A binder for this ParB/Sulfiredoxin domain-containing protein from Microbacteriaceae faces a mixed chemical surface: a largely nonpolar stretch of helix bordered by charged loops. It must cover the nonpolar side chains without stranding charges away from water or a partner. Nothing here is measured; all structures and outcomes are predictions.

Target sequence: MLWHPDPAAHDYDAAASYLALTIRAKDARRIADRLRAAKSTSFKAKDILRASALPLLPRDNPDVAKQLGRIAVGEPLSPCLIVRGDLAGGRPAQIADGYHRVCASNYIDEDADIPVRIVGL

Starting 89-residue minibinder: SSYKSKEERKAAKEDRAMFRLAELIKEHFKKDAKKFVLELMKKWFLEGYSFEEVKKNAAGIYKEAVGEPSEDILKKLKKSLKQAEQFLN

A model of the two together, with the target as the first chain:
Amino acid sequence: MLWHPDPAAHDYDAAASYLALTIRAKDARRIADRLRAAKSTSFKAKDILRASALPLLPRDNPDVAKQLGRIAVGEPLSPCLIVRGDLAGGRPAQIADGYHRVCASNYIDEDADIPVRIVGL
Amino acid sequence: SSYKSKEERKAAKEDRAMFRLAELIKEHFKKDAKKFVLELMKKWFLEGYSFEEVKKNAAGIYKEAVGEPSEDILKKLKKSLKQAEQFLN
Repeated sequence: MLWHPDPAAHDYDAAASYLALTIRAKDARRIADRLRAAKSTSFKAKDILRASALPLLPRDNPDVAKQLGRIAVGEPLSPCLIVRGDLAGGRPAQIADGYHRVCASNYIDEDADIPVRIVGL
Repeated sequence: SSYKSKEERKAAKEDRAMFRLAELIKEHFKKDAKKFVLELMKKWFLEGYSFEEVKKNAAGIYKEAVGEPSEDILKKLKKSLKQAEQFLN
């Protein structure tokens, strides 16, 4: 399974649009800018799903299946963009971009490390 | 928890066989390999084909995705399916 070394420019815009549903648009853009400047790290798909309190979407979900098809033809996936959760405050991590890629990766190898950029809120 | 049901382990095993088939196709089916692989994965994940249905219909799936398979393509396909099927056992 192949990964691009960095997210595409439009992935940060997608992350900002997602975050703007729950926080002010200007704050969402600031988080996206911080994600762009953040170092790459990695987490396992299963740990990302659990920390985000999100289900593993089924293999026949059209968006998950699309990512599985990309993996099968050998097209690299973009790293995921995550906002760190707050354990003390009860807020789960947010997958600002890449939820379907996390699900697809989990079907390939739940122990494989997924490249991410992650920042606090 | 990392515990998987019997059904989940079977599905994972079958997925690995299908991904092995995709690798074999990419290695041996130069020009049109990606089109064929994408259609195979659509049949597998979205349309719910079993591995036996993939085997039985592989030539038709190739025709749908690419065009009429040559005798050489049919030979490569049969070989690739046999090799991928070994991952089920």

Initially, the binder's first two helices lie against the target helix bearing L68, G69, A72 and V73, and reach R59 in a target loop. Each variant is made from, and compared with, the best design so far.

H28F replaces a histidine in binder helix 1 that has no stable contact with the target. The edit seems inconsequential for predicted binding. Phenylalanine finds no lasting partner either, probably because the position lies outside the interface, and H28 stays.

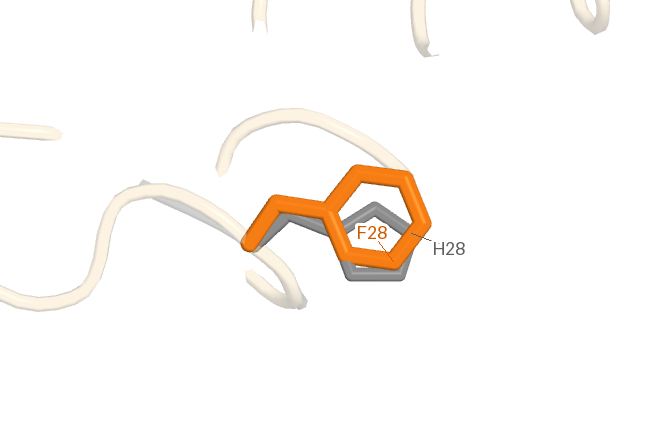
H28F, with the old side chain gray and the new one orange; target residues, blue in the close-ups, are too distant to appear here. Throughout, dashed lines are the polar contacts of just the one model drawn; the text counts only contacts that most of the models share.

W44R replaces a helix 2 tryptophan that grazes target R59. The edit appears to boost predicted binding and is carried forward. Although it brings a positive charge near that arginine, binder E8 now forms a salt bridge with target R59, which may outweigh the repulsion.

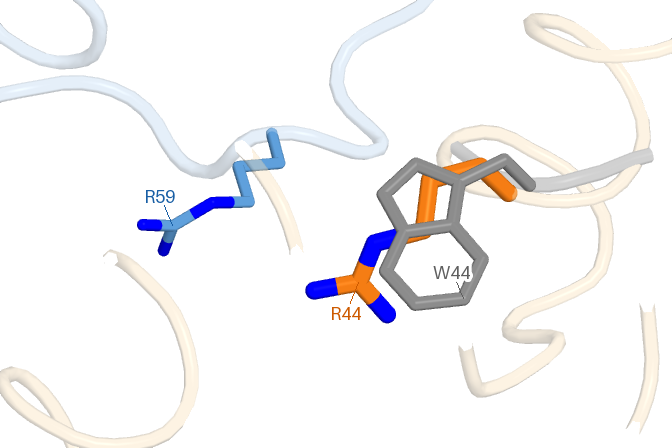
W44R beside target R59.

M41W enlarges a helix 2 methionine resting on target G69 and A72. Much predicted affinity is lost, and the binder can no longer be placed reliably. These small target residues let the helices approach closely, probably leaving no room for an indole ring.

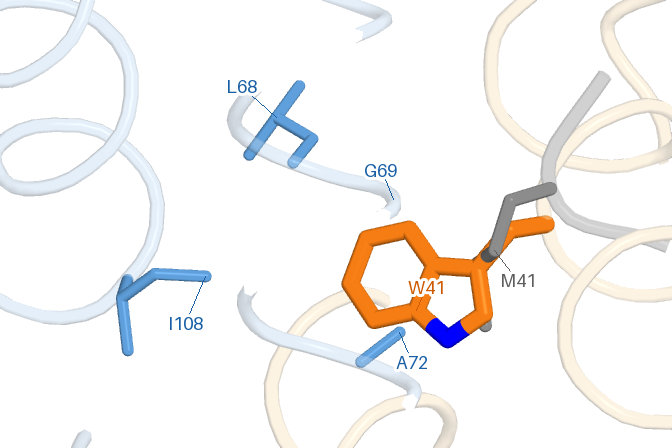
M41W with target L68, G69, A72 and I108.

K26E reverses the charge of a helix 1 lysine that hydrogen-bonds to the backbone of target A72 and lies against V73. This leaves computed affinity far lower. Glutamate only brushes those residues, presumably because it is shorter and cannot donate a hydrogen bond to a backbone carbonyl.

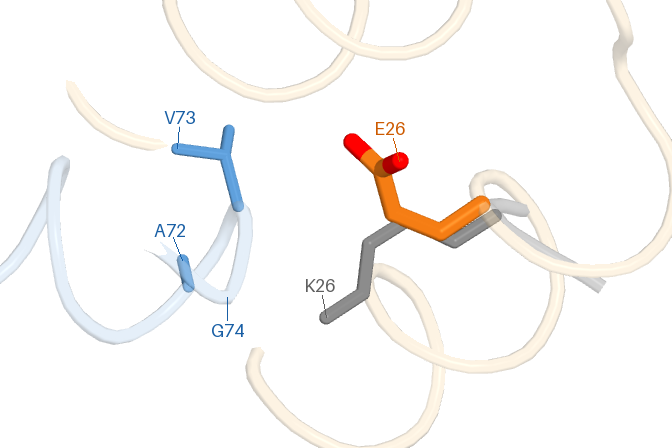
K26E with target A72, V73 and G74.

E8R reverses the charge of the helix 1 glutamate paired with target R59. The modelled interaction loses much of its strength. The new arginine makes no lasting contact, and binder L46 leaves target D60. Losing the charge pair is the likely cause.

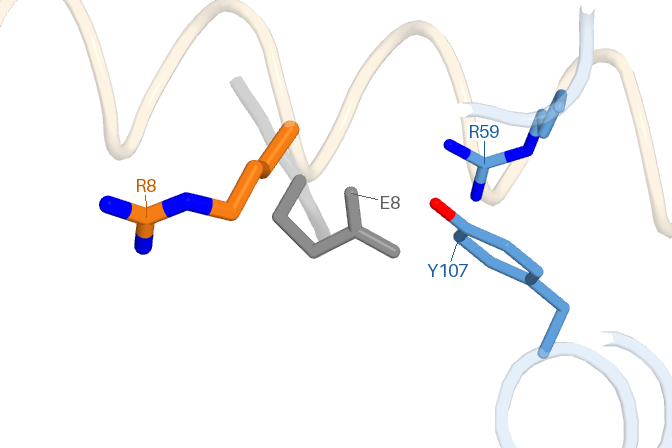
E8R with target R59 and Y107.

K34F replaces a helix 2 lysine that, in the best design so far, touches target V73 and forms a salt bridge with target E75. Predicted binding is severely impaired. Phenylalanine keeps only the valine contact, suggesting that nonpolar bulk cannot substitute for the charged tip.

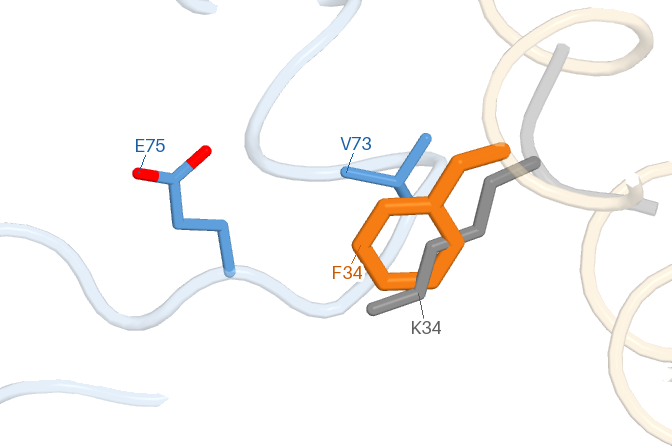
K34F with target V73 and E75.

E8Y puts a neutral aromatic residue in place of the glutamate bridging to target R59. It seems highly unfavorable to modelled binding. Tyrosine merely skims target N106 and Y107. Since removing the charge is costly, as is reversing it, the salt bridge itself probably matters.

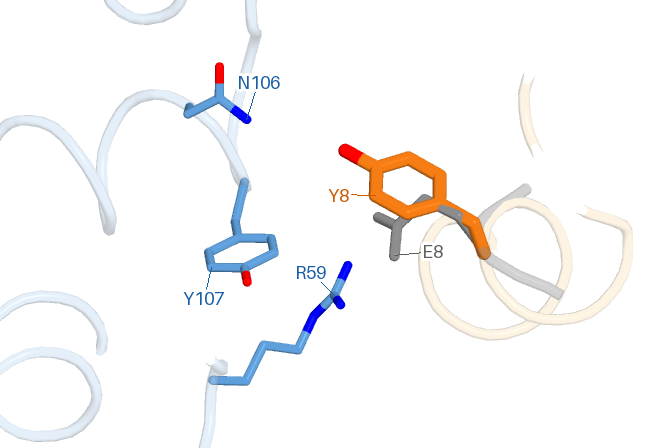
E8Y with target R59, N106 and Y107.

F45K replaces a helix 2 ring lying against target R59 and L68. The edit greatly compromises predicted binding, and no dependable bound arrangement emerges. Lysine probably covers the leucine poorly while bringing a positive charge toward the arginine.

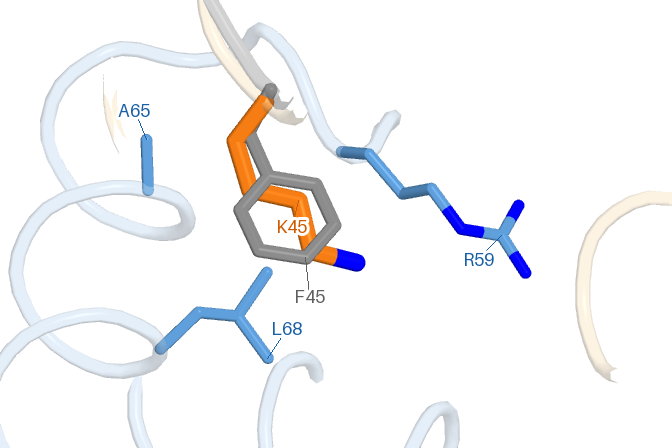
F45K laid onto the earlier design's pose, with target R59, A65 and L68.

S2T adds a methyl group to a binder loop serine that hydrogen-bonds to target E110. Predicted affinity is neither appreciably gained nor lost, so S2 stays. Threonine has no persistent contact, suggesting that the hydrogen bond is worth little.

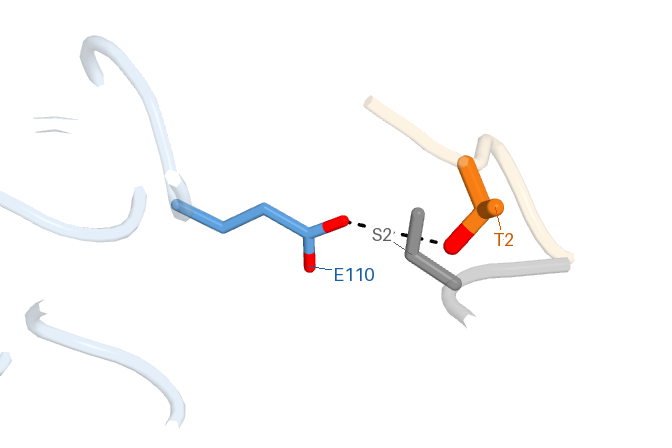
S2T with target E110, the old binder laid onto the new pose.

S2R gives that same partner of target E110 a long, positive side chain. This leaves computed affinity about where it was, and serine is again kept. Arginine forms no steady salt bridge, perhaps because the chain end is mobile.

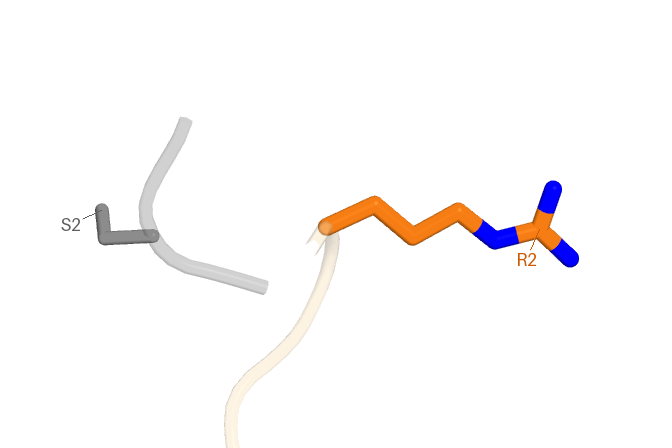
S2R, the old binder laid onto the new pose, with no target residue near enough to draw.

F45Y adds a hydroxyl to the ring contacting target R59 and L68. The modelled interaction gains strength, and the edit is carried forward with W44R. Tyrosine keeps both partners, while binder R44 is no longer close to target R59 and binder L46 leaves target D60. Reduced repulsion may contribute, though the contacts show no specific role for the hydroxyl.

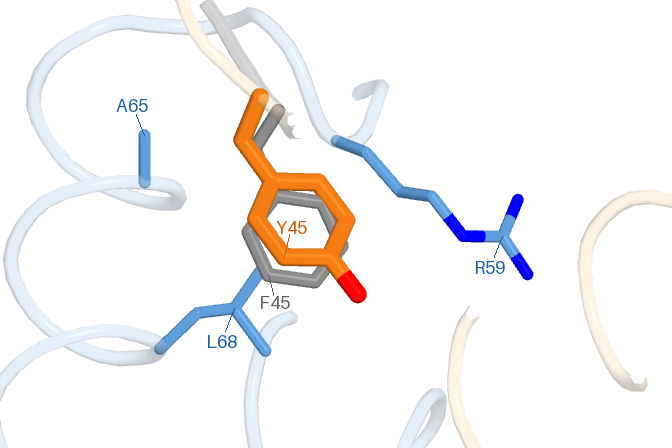
F45Y with target R59, A65 and L68.

F19W enlarges a helix 1 ring seated on the nonpolar patch of target L68, I71, A72 and I108. Predicted binding is greatly impaired. Tryptophan touches the same residues, so the contacts do not explain the loss; its bulk may strain the fit.

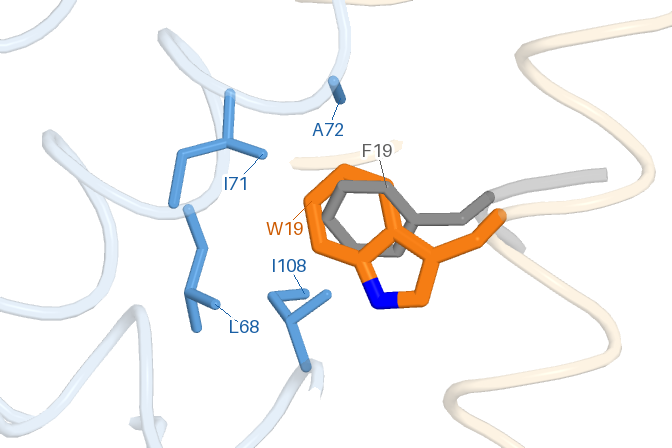
F19W with target L68, I71, A72 and I108.

M41L puts a branched side chain in place of the methionine over target G69 and A72. It seems strongly unfavorable to computed binding. Leucine retains only the alanine contact. Taken with M41W, this suggests that the site needs methionine's slender, flexible reach.

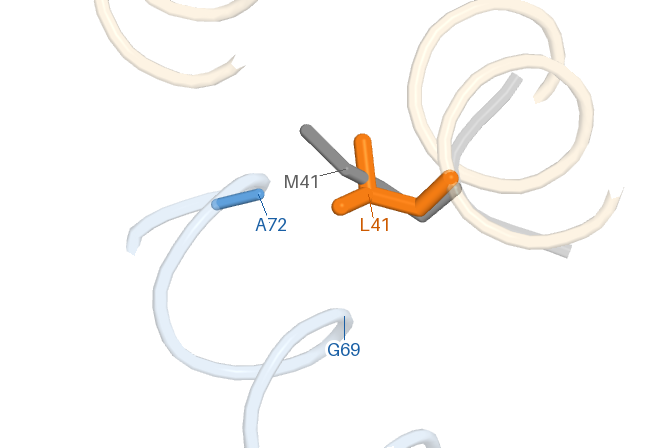
M41L with target G69 and A72.

F19I substitutes a smaller aliphatic side chain for the ring on target L68, I71, A72 and I108. The edit appears neutral in the prediction, and F19 stays. Isoleucine keeps target A72 and I108, while binder A22 now meets target A72 and binder M41 reaches target L68. These neighbors may make up for the lost coverage.

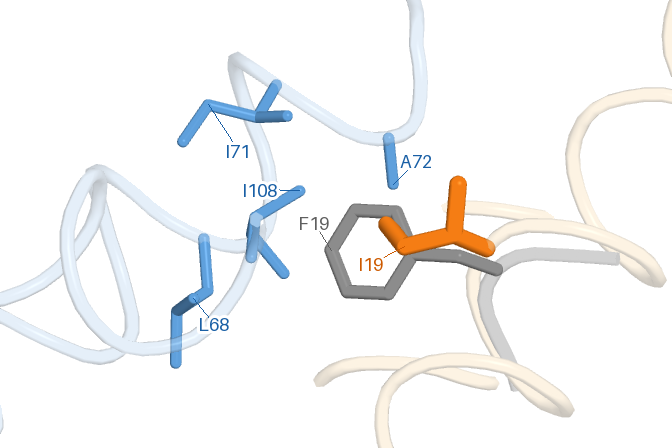
F19I with target L68, I71, A72 and I108.

D15V removes a helix 1 aspartate that both rests against target R59 and forms a salt bridge with it. A great deal of predicted affinity is lost. Valine scarcely reaches target R59 and L68, the binder shifts, and its E8 salt bridge disappears too. The aspartate may therefore help align the arginine with its other partners.

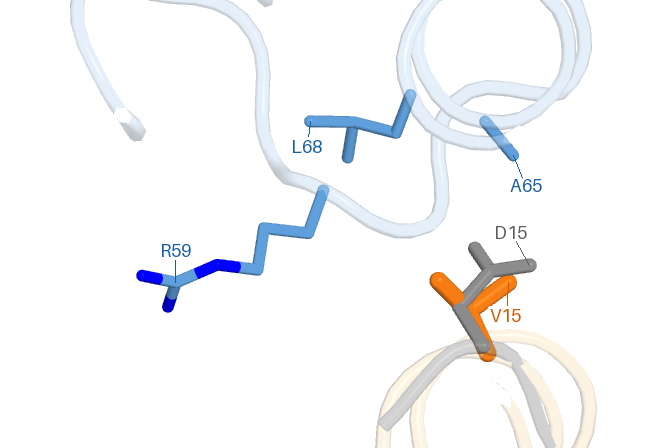
D15V with target R59, A65 and L68, the old binder laid onto the new pose.

Y45W enlarges the binder ring lying on target R59 and L68. This leaves expected affinity much lower. Tryptophan keeps both contacts, but binder F19 loses target L68, suggesting that the larger ring disturbs the packing nearby.

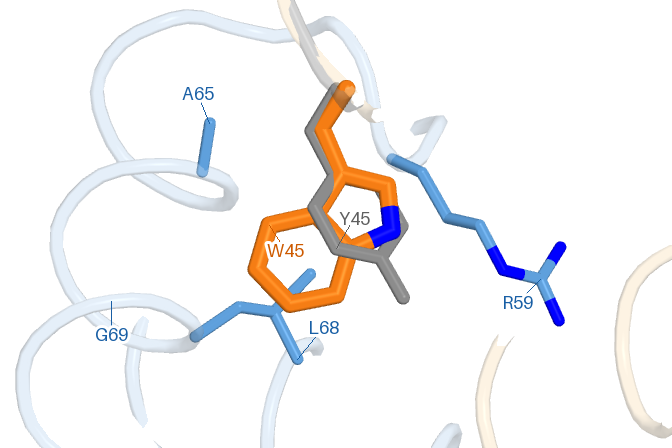
Y45W with target R59, A65, L68 and G69.

D15Y exchanges the aspartate paired with target R59 for a large neutral ring. The modelled interaction weakens sharply. The binder adopts a different pose, with tyrosine against target T22, R91, P92 and Q94. As with valine, losing the carboxylate seems to remove an anchor.

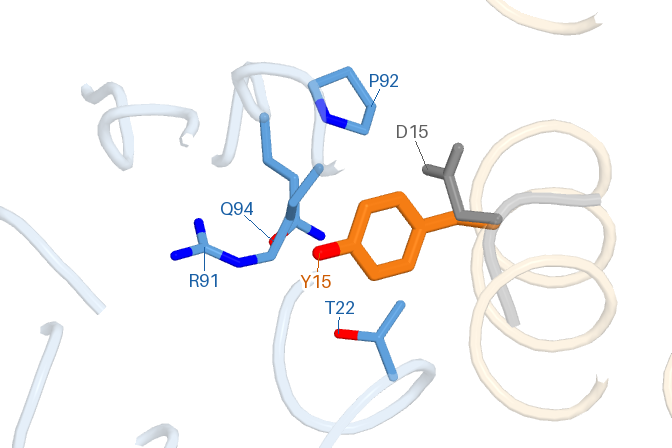
D15Y with target T22, R91, P92 and Q94, the old binder laid onto the new pose.

Y45S swaps the tyrosine on target R59 and L68 for a small residue that also bears a hydroxyl. Predicted binding is impaired, though less than with tryptophan. Serine touches target R59 and A65 but misses L68. Binder L46 regains target D60; around target R59, however, binder E8 loses its salt bridge, D15 loses its packing and R44 comes close again. The ring probably both covers the leucine and helps position the arginine.

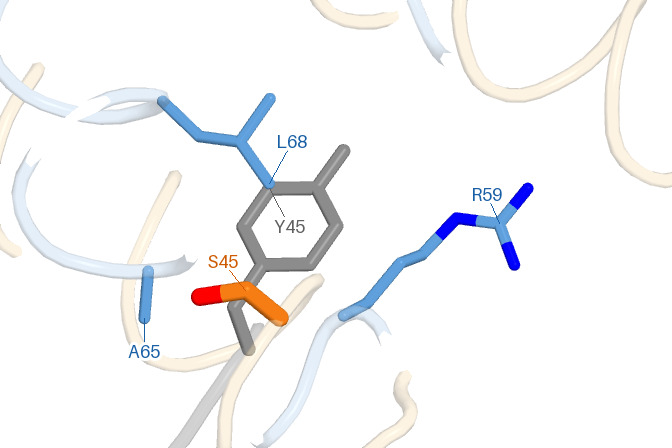
Y45S with target R59, A65 and L68.

The best design overall is W44R+F45Y, predicted to bind far better than the starting design, with a confidently modelled interface.

Final sequence: SSYKSKEERKAAKEDRAMFRLAELIKEHFKKDAKKFVLELMKKRYLEGYSFEEVKKNAAGIYKEAVGEPSEDILKKLKKSLKQAEQFLN

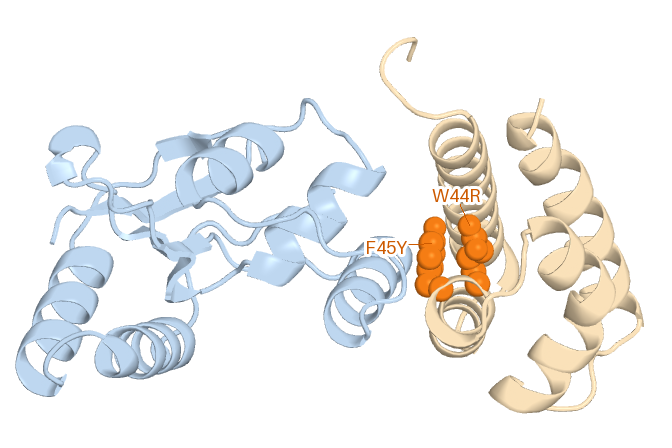
The final complex, with the target pale blue, the binder pale orange and the side chains of W44R+F45Y as orange spheres.

The predictions favor a binder that surrounds target R59 with acidic side chains at binder positions 8 and 15 and a single aromatic ring at 45, preferably tyrosine. Arginine is favored over tryptophan at 44, possibly through an indirect effect. Along the target helix, the binder does best with a slender methionine at 41, phenylalanine or isoleucine at 19, and lysines at 26 and 34, the former donating a hydrogen bond to the target backbone. Binder V37, L38 and L46 add nonpolar contacts and K4 pairs with target E110, although these positions are untested. The edits at 2 and 28 make little difference.

The predictions argue against tryptophan at 19, 41 or 45, leucine at 41, lysine or serine at 45, and giving up the charges at 8, 15, 26 or 34. This site appears to reward well-placed charges and closely fitted side chains more than added nonpolar bulk.